Substitutions in a minibinder against a DUF4253 domain

The target is a DUF4253 domain-containing protein from Micrococcales.

Target sequence: MDLVKQDALITHVRERGGHETQVAVTLEQFFDGNDCEWCIAPNRSEDLTLGDVRRALVELRGHPDVHDVLVELDQLEFGTYPDDEWPYASGAAVITTLMPDEVDALLLEVEVDPSGGPASSLDWLVDAPAIPAGHHYVGVWWS

Starting binder sequence: KSKRFSREQQLKILKWLIALFVFLAERLAEVIEETGNEEEIEHLIHRLEHTSKSIEEIVEELEQ

The predicted pose of the binder on its target:
């Protein structure tokens, strides 16, 4: 685990009010230096690694109908994180023209649960990107 | 699954899921009161149901 990157992420999210709300962070902010297998999708099959989840989300972000993919961090715990822990993520925010079941189909390999949305507003998610015309939010999460 | 993680890690996951559930419930109450936006309400209800299912699954694993 890269503790410099862990501290940078925690510091950033706390500055954005992450004790009281969910904060959107980039795939790079969440996954770079992160080897905590249970900080996202903790109930996934043993065959699926944290790297498999990252790869699926990066590939989704590259899809022509997807504007952006961000990680939805849960409210940060008070205190310091141990050297082997990472901030927990409830799932991913997908800004797209695709419907939730189309997003689900693109993420089958990583065992996503049925996605939520579509939604036209992200007022509850700090640092969420603007939603382009014709796009909406789809919420992606795991059990 | 439960065998992938220690009992201590499973309890931390459970604590995390409970905190998420509380956050989502509070957010749902806020949306109902402030905007009444039907899309957000439906989304948040779906997320709450999903989180509840995840809590049930981890509790079942802890009881094995």

Every structure and binding effect here is a model's prediction, and experiments might show otherwise.

1. What follows from changing L to Y at position 20 in the binder's first helix, with R to Y at 47 and E to Q at 57 in its second? L20 rests on the target's D74, R47 makes a salt bridge to E72, hydrogen bonds to S90 and lies against W141, and E57 grazes N43 and S143. The mutant is predicted to bind worse, so the starting design remains the incumbent. No reliable bound structure emerges, leaving the cause unclear.

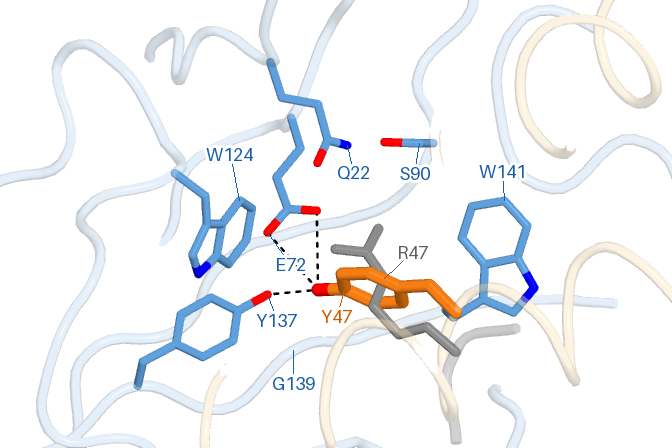
R to Y at position 47 near the target's E72, S90 and W141, with the old side chain gray, the new one orange and target residues blue. These views use one predicted model apiece and draw its polar contacts as dashes; the text goes by what most predictions agree on, which may be fewer bonds.

2. Can the binder's N-terminal loop take R to K at position 4? R4 forms a salt bridge with the target's E37, hydrogen bonds to the backbone of S45 and L48, and touches E46. The mutant ranks about the same and is not kept. K4 loses those contacts while staying near the target's like-charged R44, suggesting that they add little net benefit here.

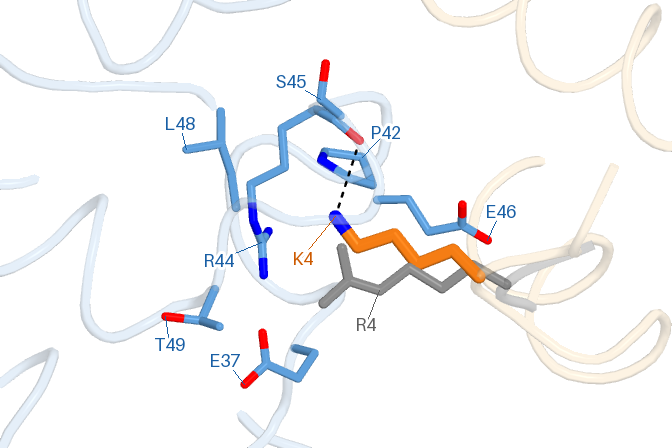
R to K at position 4, with the target's E37, R44, S45, E46 and L48.

3. How about W to H at position 16, in the first helix? W16 lies against the target's P42, Y88 and A89 and hydrogen bonds to D74. This mutant is predicted to bind more tightly and becomes the incumbent. H16 keeps contact with Y88 and hydrogen bonds to E77. A more polar side chain may suit this acidic patch.

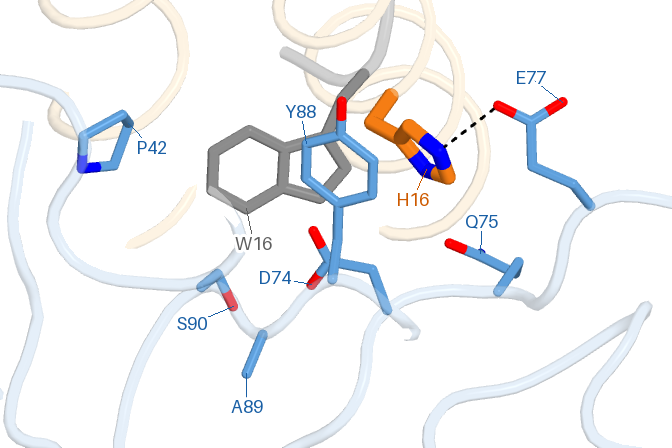
W to H at position 16, with the target's P42, D74, E77 and Y88.

4. What if we combine K to M at position 3, F to Q at 23 and E to Y at 39? The loop's K3 brushes the target's E46, the first helix's F23 covers E20, T21 and Q75, and the second helix's E39 touches A119 and hydrogen bonds to S120. Together they are expected to hurt, and are dropped. M3 remains peripheral, Q23 only skims the surface and Y39 finds no lasting partner. Losing either the ring's packing or the carboxylate's hydrogen bonds could be responsible.

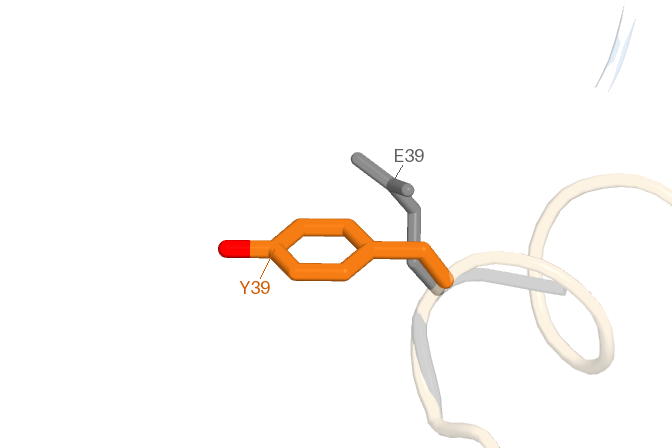
E to Y at position 39, with the old binder laid onto the new pose and no target residue close enough to draw.

5. Does side-chain length matter in E to D at position 57? In the incumbent, E57 hydrogen bonds to the target's N43. Predicted binding hardly changes, and E57 stays. The shorter D57 loses that bond and just reaches S143, so the bond is probably worth little.

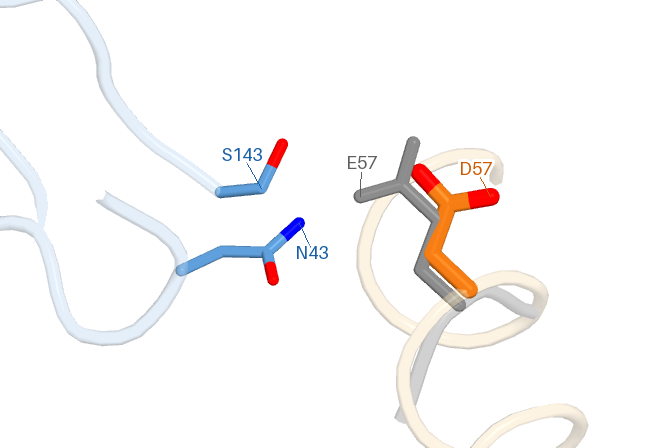
E to D at position 57, with the target's N43 and S143.

6. What would you expect of E to L at position 40, in the second helix? E40 sits near the target's D123, another negative charge. The mutant is a better predicted binder and takes over as incumbent. L40 settles against the target's W124, plausibly exchanging repulsion for hydrophobic contact.

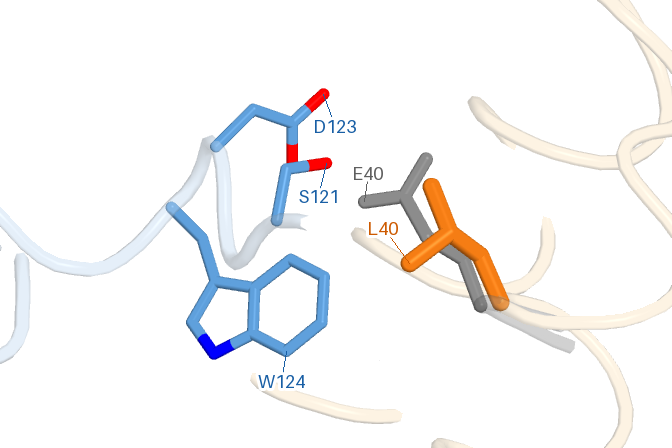
E to L at position 40, with the target's S121, D123 and W124.

7. And L to Q at position 17, together with R to H at 47? L17, in the first helix, has no persistent target contact, while R47 engages the target's E72, S90 and W141. The pair ranks better, and both are carried forward. Q17 also stays off the target, and H47 gives up the salt bridge and hydrogen bond but retains W141. Elsewhere the binder's L20 gains contact with the target's S90, and its H50 bonds to the backbone of P114. A compact ring may let the helices seat differently, though neither substitution is tested alone.

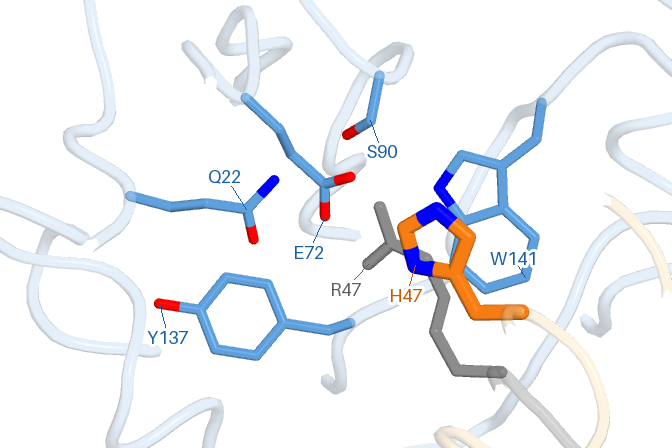
R to H at position 47, with the target's E72, S90 and W141.

8. What comes of R to K at position 4, F to K at 5 and F to M at 23? R4 holds the target's E37 and the loop from R44 to L48, its neighbor F5 leans on E37, W38 and P42, and F23 spans T21, Q22, Q75 and W124. The mutant is predicted to bind more weakly and is set aside. K4 retains only E46, K5 touches W38 and bonds to the P42 backbone, and M23 loses T21 and W124. Since K4 alone made little difference earlier, the missing aromatic rings are the likelier cause.

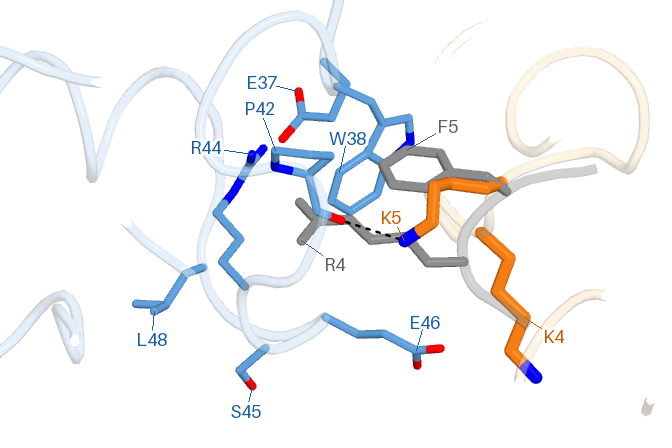
R to K at position 4 and F to K at 5, with the target's E37, W38, P42, R44 and E46.

9. Suppose we make R to L at position 4 and L to F at 20? R4 has its salt bridge to the target's E37 and its backbone hydrogen bonds, and L20 touches S90. The result ranks worse, so the incumbent stands. F20 reaches the target's Q22, D74 and S90, but L4 keeps only E46, and the binder's F23 and L44 both leave the target's W124. The larger ring may displace its neighbors, or the loop may miss its positive charge.

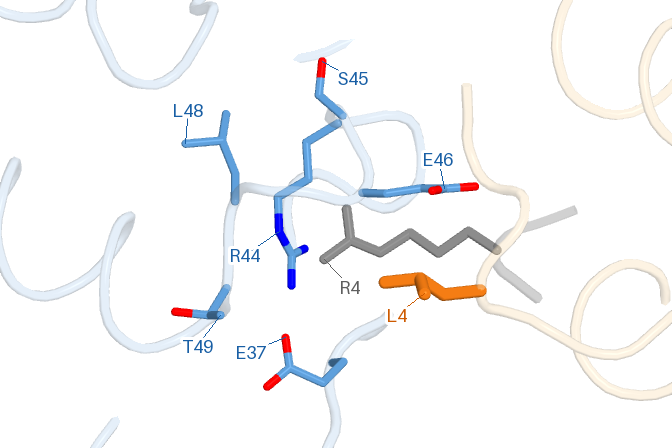
R to L at position 4, with the target's E37, R44, E46 and L48.

10. Where do F to Y at position 5 and E to P at 57 take us? F5 contacts the target's E37, W38 and P42, and E57 hydrogen bonds to N43. The substitutions are expected to help, and both join the incumbent. Y5 stays on W38 and P42 and adds a hydrogen bond to the P42 backbone, while P57 rests against N43. The binder's K15 gains a salt bridge to the target's E77, as its R4 loses the one to E37. Tyrosine plausibly offers packing and a polar bond together, but proline may share the credit.

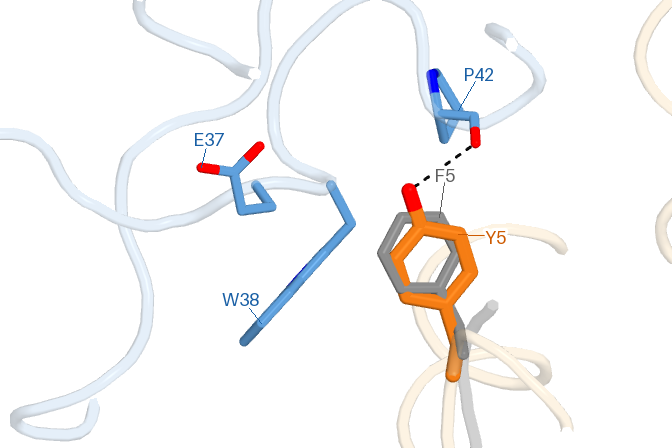
F to Y at position 5, with the target's E37, W38 and P42.

11. What happens with Y to K at position 5 and F to M at 23, leaving R4 in place? Y5 sits on the target's W38 and P42, and F23 on T21, Q22, Q75 and W124. This is a poorer predicted binder and is discarded. K5 holds no stable contact, M23 again loses T21 and W124, and the binder's R4 loses backbone hydrogen bonds. Flexible chains seem to cover these surfaces less well than rings, though the two effects cannot be separated.

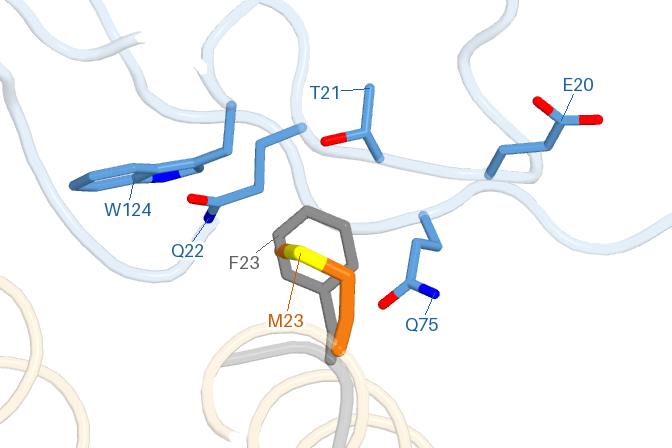
F to M at position 23, with the target's T21, Q22, Q75 and W124.

12. How does Y to K at position 5 fare alongside H to Q at 47 and S to N at 54? Y5 meets the target's W38 and P42, H47 lies on W141, and S54, in the second helix, touches S143 and bonds through its backbone to N43. The mutant is predicted to bind far worse, and none of it is kept. Yet K5 touches W38 and bonds to P42, Q47 still meets W141, and N54 adds a bond to the W142 backbone. The binder's R4 again loses hydrogen bonds, but the contacts do not account for so large a fall.

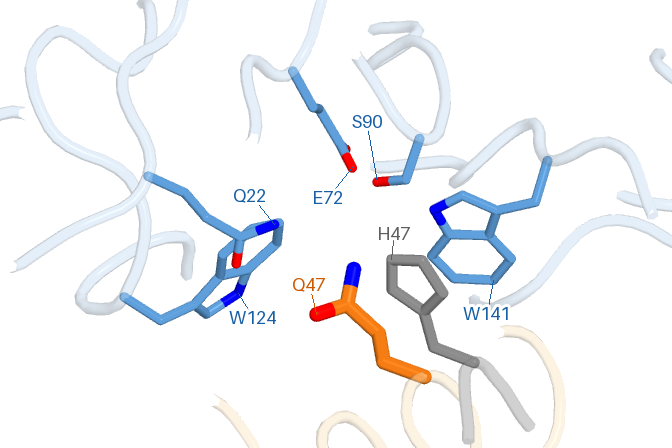
H to Q at position 47, with the target's Q22, E72, S90 and W141.

13. What of Q to M at position 9 in the first helix and K to M at 53 in the second? Q9 leans on the target's W38, and K53 scarcely reaches S143. The ranking is essentially unchanged, as is the incumbent. M9 keeps W38 and M53 sits closer against S143, but small losses elsewhere may offset any benefit from the added hydrophobicity.

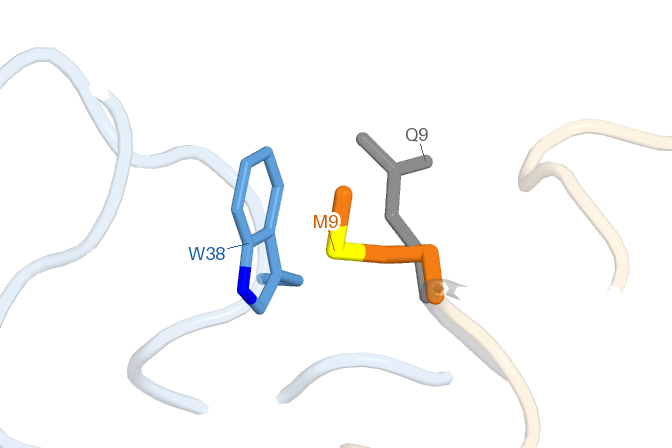
Q to M at position 9, with the target's W38.

14. How does the loop respond to R to W at position 4? R4 now hydrogen bonds to the target's backbone at R44 and L48 and touches E46. The mutant ranks far worse and is rejected. W4 lies against E37 instead, and distant contacts vanish, including the binder's K15 with the target's E77 and its F23 with W124. Because lysine was tolerated without those hydrogen bonds, the trouble is probably the ring's bulk or the loss of charge.

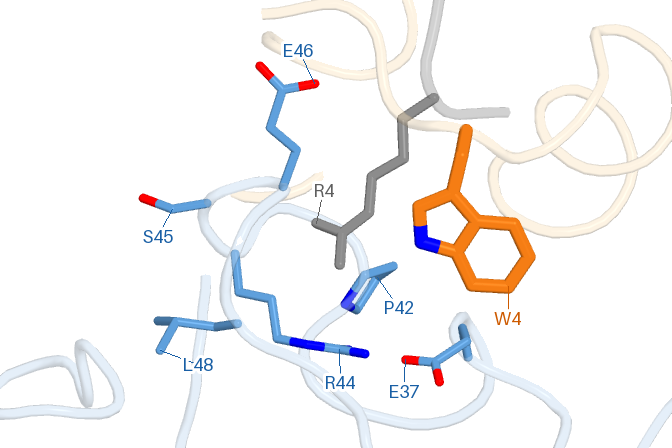
R to W at position 4, with the target's E37, R44, E46 and L48.

15. What do H to Y at position 50, K to T at 53 and P to L at 57 do along the second helix? H50 lies against the target's D113, P114 and W141 and hydrogen bonds to the P114 backbone and S143. K53 grazes S143, and P57 touches N43. The mutant is predicted to bind better and is the new incumbent. Y50 keeps these contacts except for S143, which T53 now rests on. L57 stays against N43, and the binder's S54 gains a hydrogen bond to that residue. Closer packing and relief of proline's helix strain could both contribute.

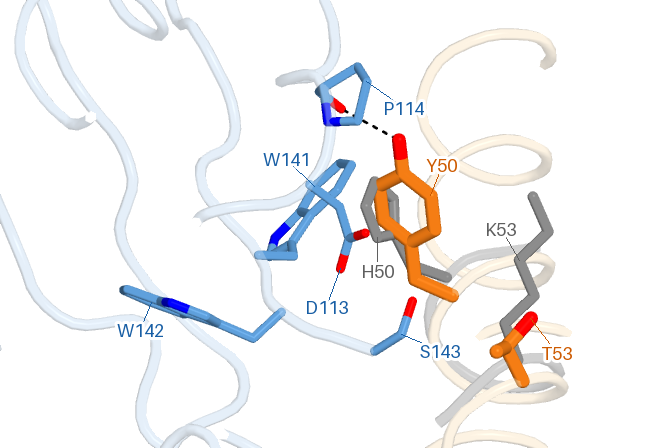
H to Y at position 50 and K to T at 53, with the target's D113, P114, W141 and S143.

16. Is anything altered by H to M at position 43, in the second helix? H43 nestles among the target's A119, L122, W124 and W141. Predicted binding is much the same, and H43 stays. M43 trades W124 for Y137 and keeps the rest, suggesting that either side chain can fill this largely hydrophobic space.

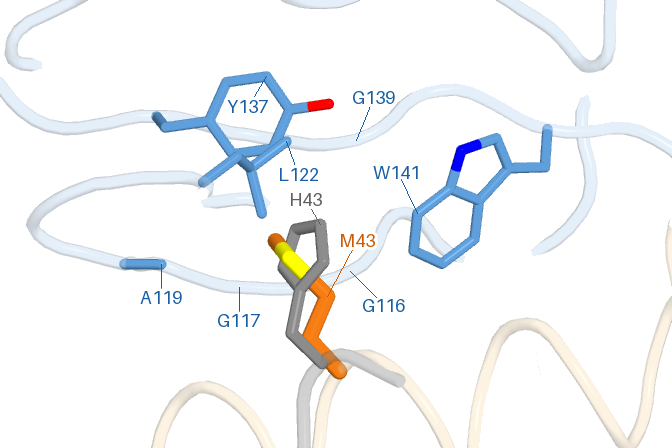
H to M at position 43, with the target's A119, L122, Y137 and W141.

17. What about H to R at position 16, with Y to H at 50? H16 now hydrogen bonds to the target's D74 and touches Y88, while Y50 covers D113, P114 and W141. The mutant ranks level with the incumbent, which is retained. R16 forms a salt bridge with E77 and bonds to the Q75 backbone, and H50 recovers its bond to S143. Both positions may accept either residue, unless a gain and a loss cancel.

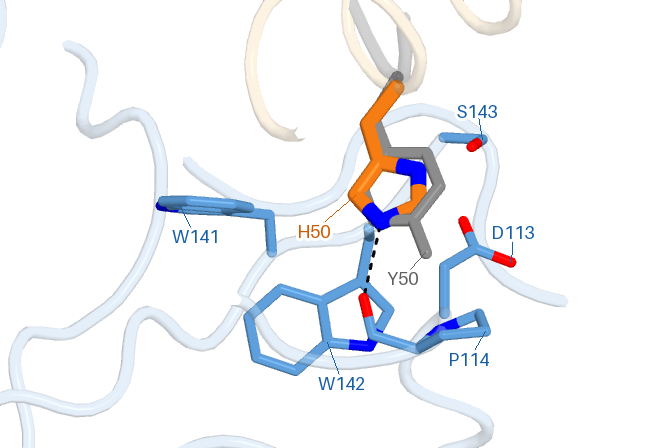
Y to H at position 50, with the target's D113, P114, W141 and S143.

18. What results from E to L at position 39 and H to E at 47? E39 touches the target's P118 and A119 and hydrogen bonds to S120, and H47 rests on W141. The pair is expected to hurt greatly and is not adopted. L39 has no sustained target contact. E47 hydrogen bonds to Q22 and W141 but brings its negative charge close to E72. That repulsion, the lost S120 bonds or both may explain the drop.

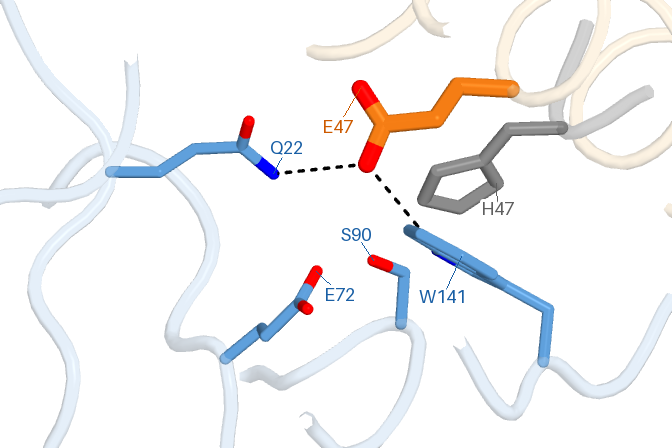
H to E at position 47, with the target's Q22, E72, S90 and W141.

The best design is mutant 15, a far better predicted binder than the start. It carries Y5, H16, Q17, L40, H47, Y50, T53 and L57.

Final binder sequence: KSKRYSREQQLKILKHQIALFVFLAERLAEVIEETGNEELIEHLIHHLEYTSTSIELIVEELEQ

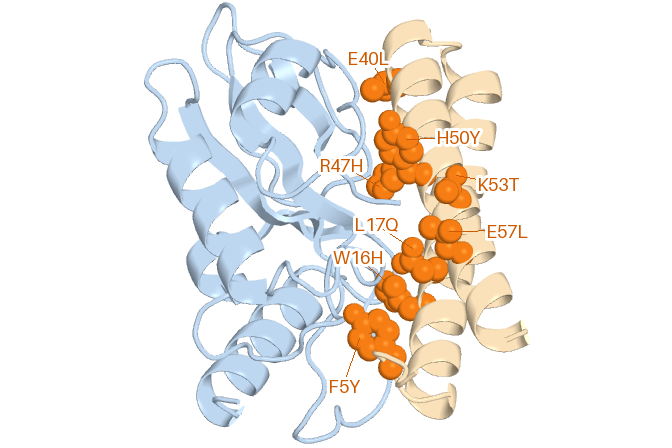
The whole final complex, with the target pale blue, the binder pale orange and side chains that differ from the start as orange spheres.

The predictions favor a binder that covers the target's exposed tryptophans. For the target's W38 and P42, they favor an aromatic residue at binder position 5, ideally one that can also hydrogen bond, supported by Q9 and I13. For the target's W124, they favor the binder's F23 and hydrophobic L40. For W141, they favor H or M at position 43, H at 47 and Y or H at 50.

Polar partners suit the surrounding sites: H, or perhaps R, at position 16 beside the target's D74 and E77, E at 39 for S120, and R or K at 4 near E37 and E46. Uncharged residues at 53, 54 and 57 fit against the target's S143 and N43.

The clearest things to avoid, as modelled, are tryptophan at position 4 or 16 and glutamate at 40 beside the target's D123. A negative charge at 47, a large ring at 20, lysine at 5, and replacement of F23 or E39 also look unfavorable, although each appears only alongside other substitutions.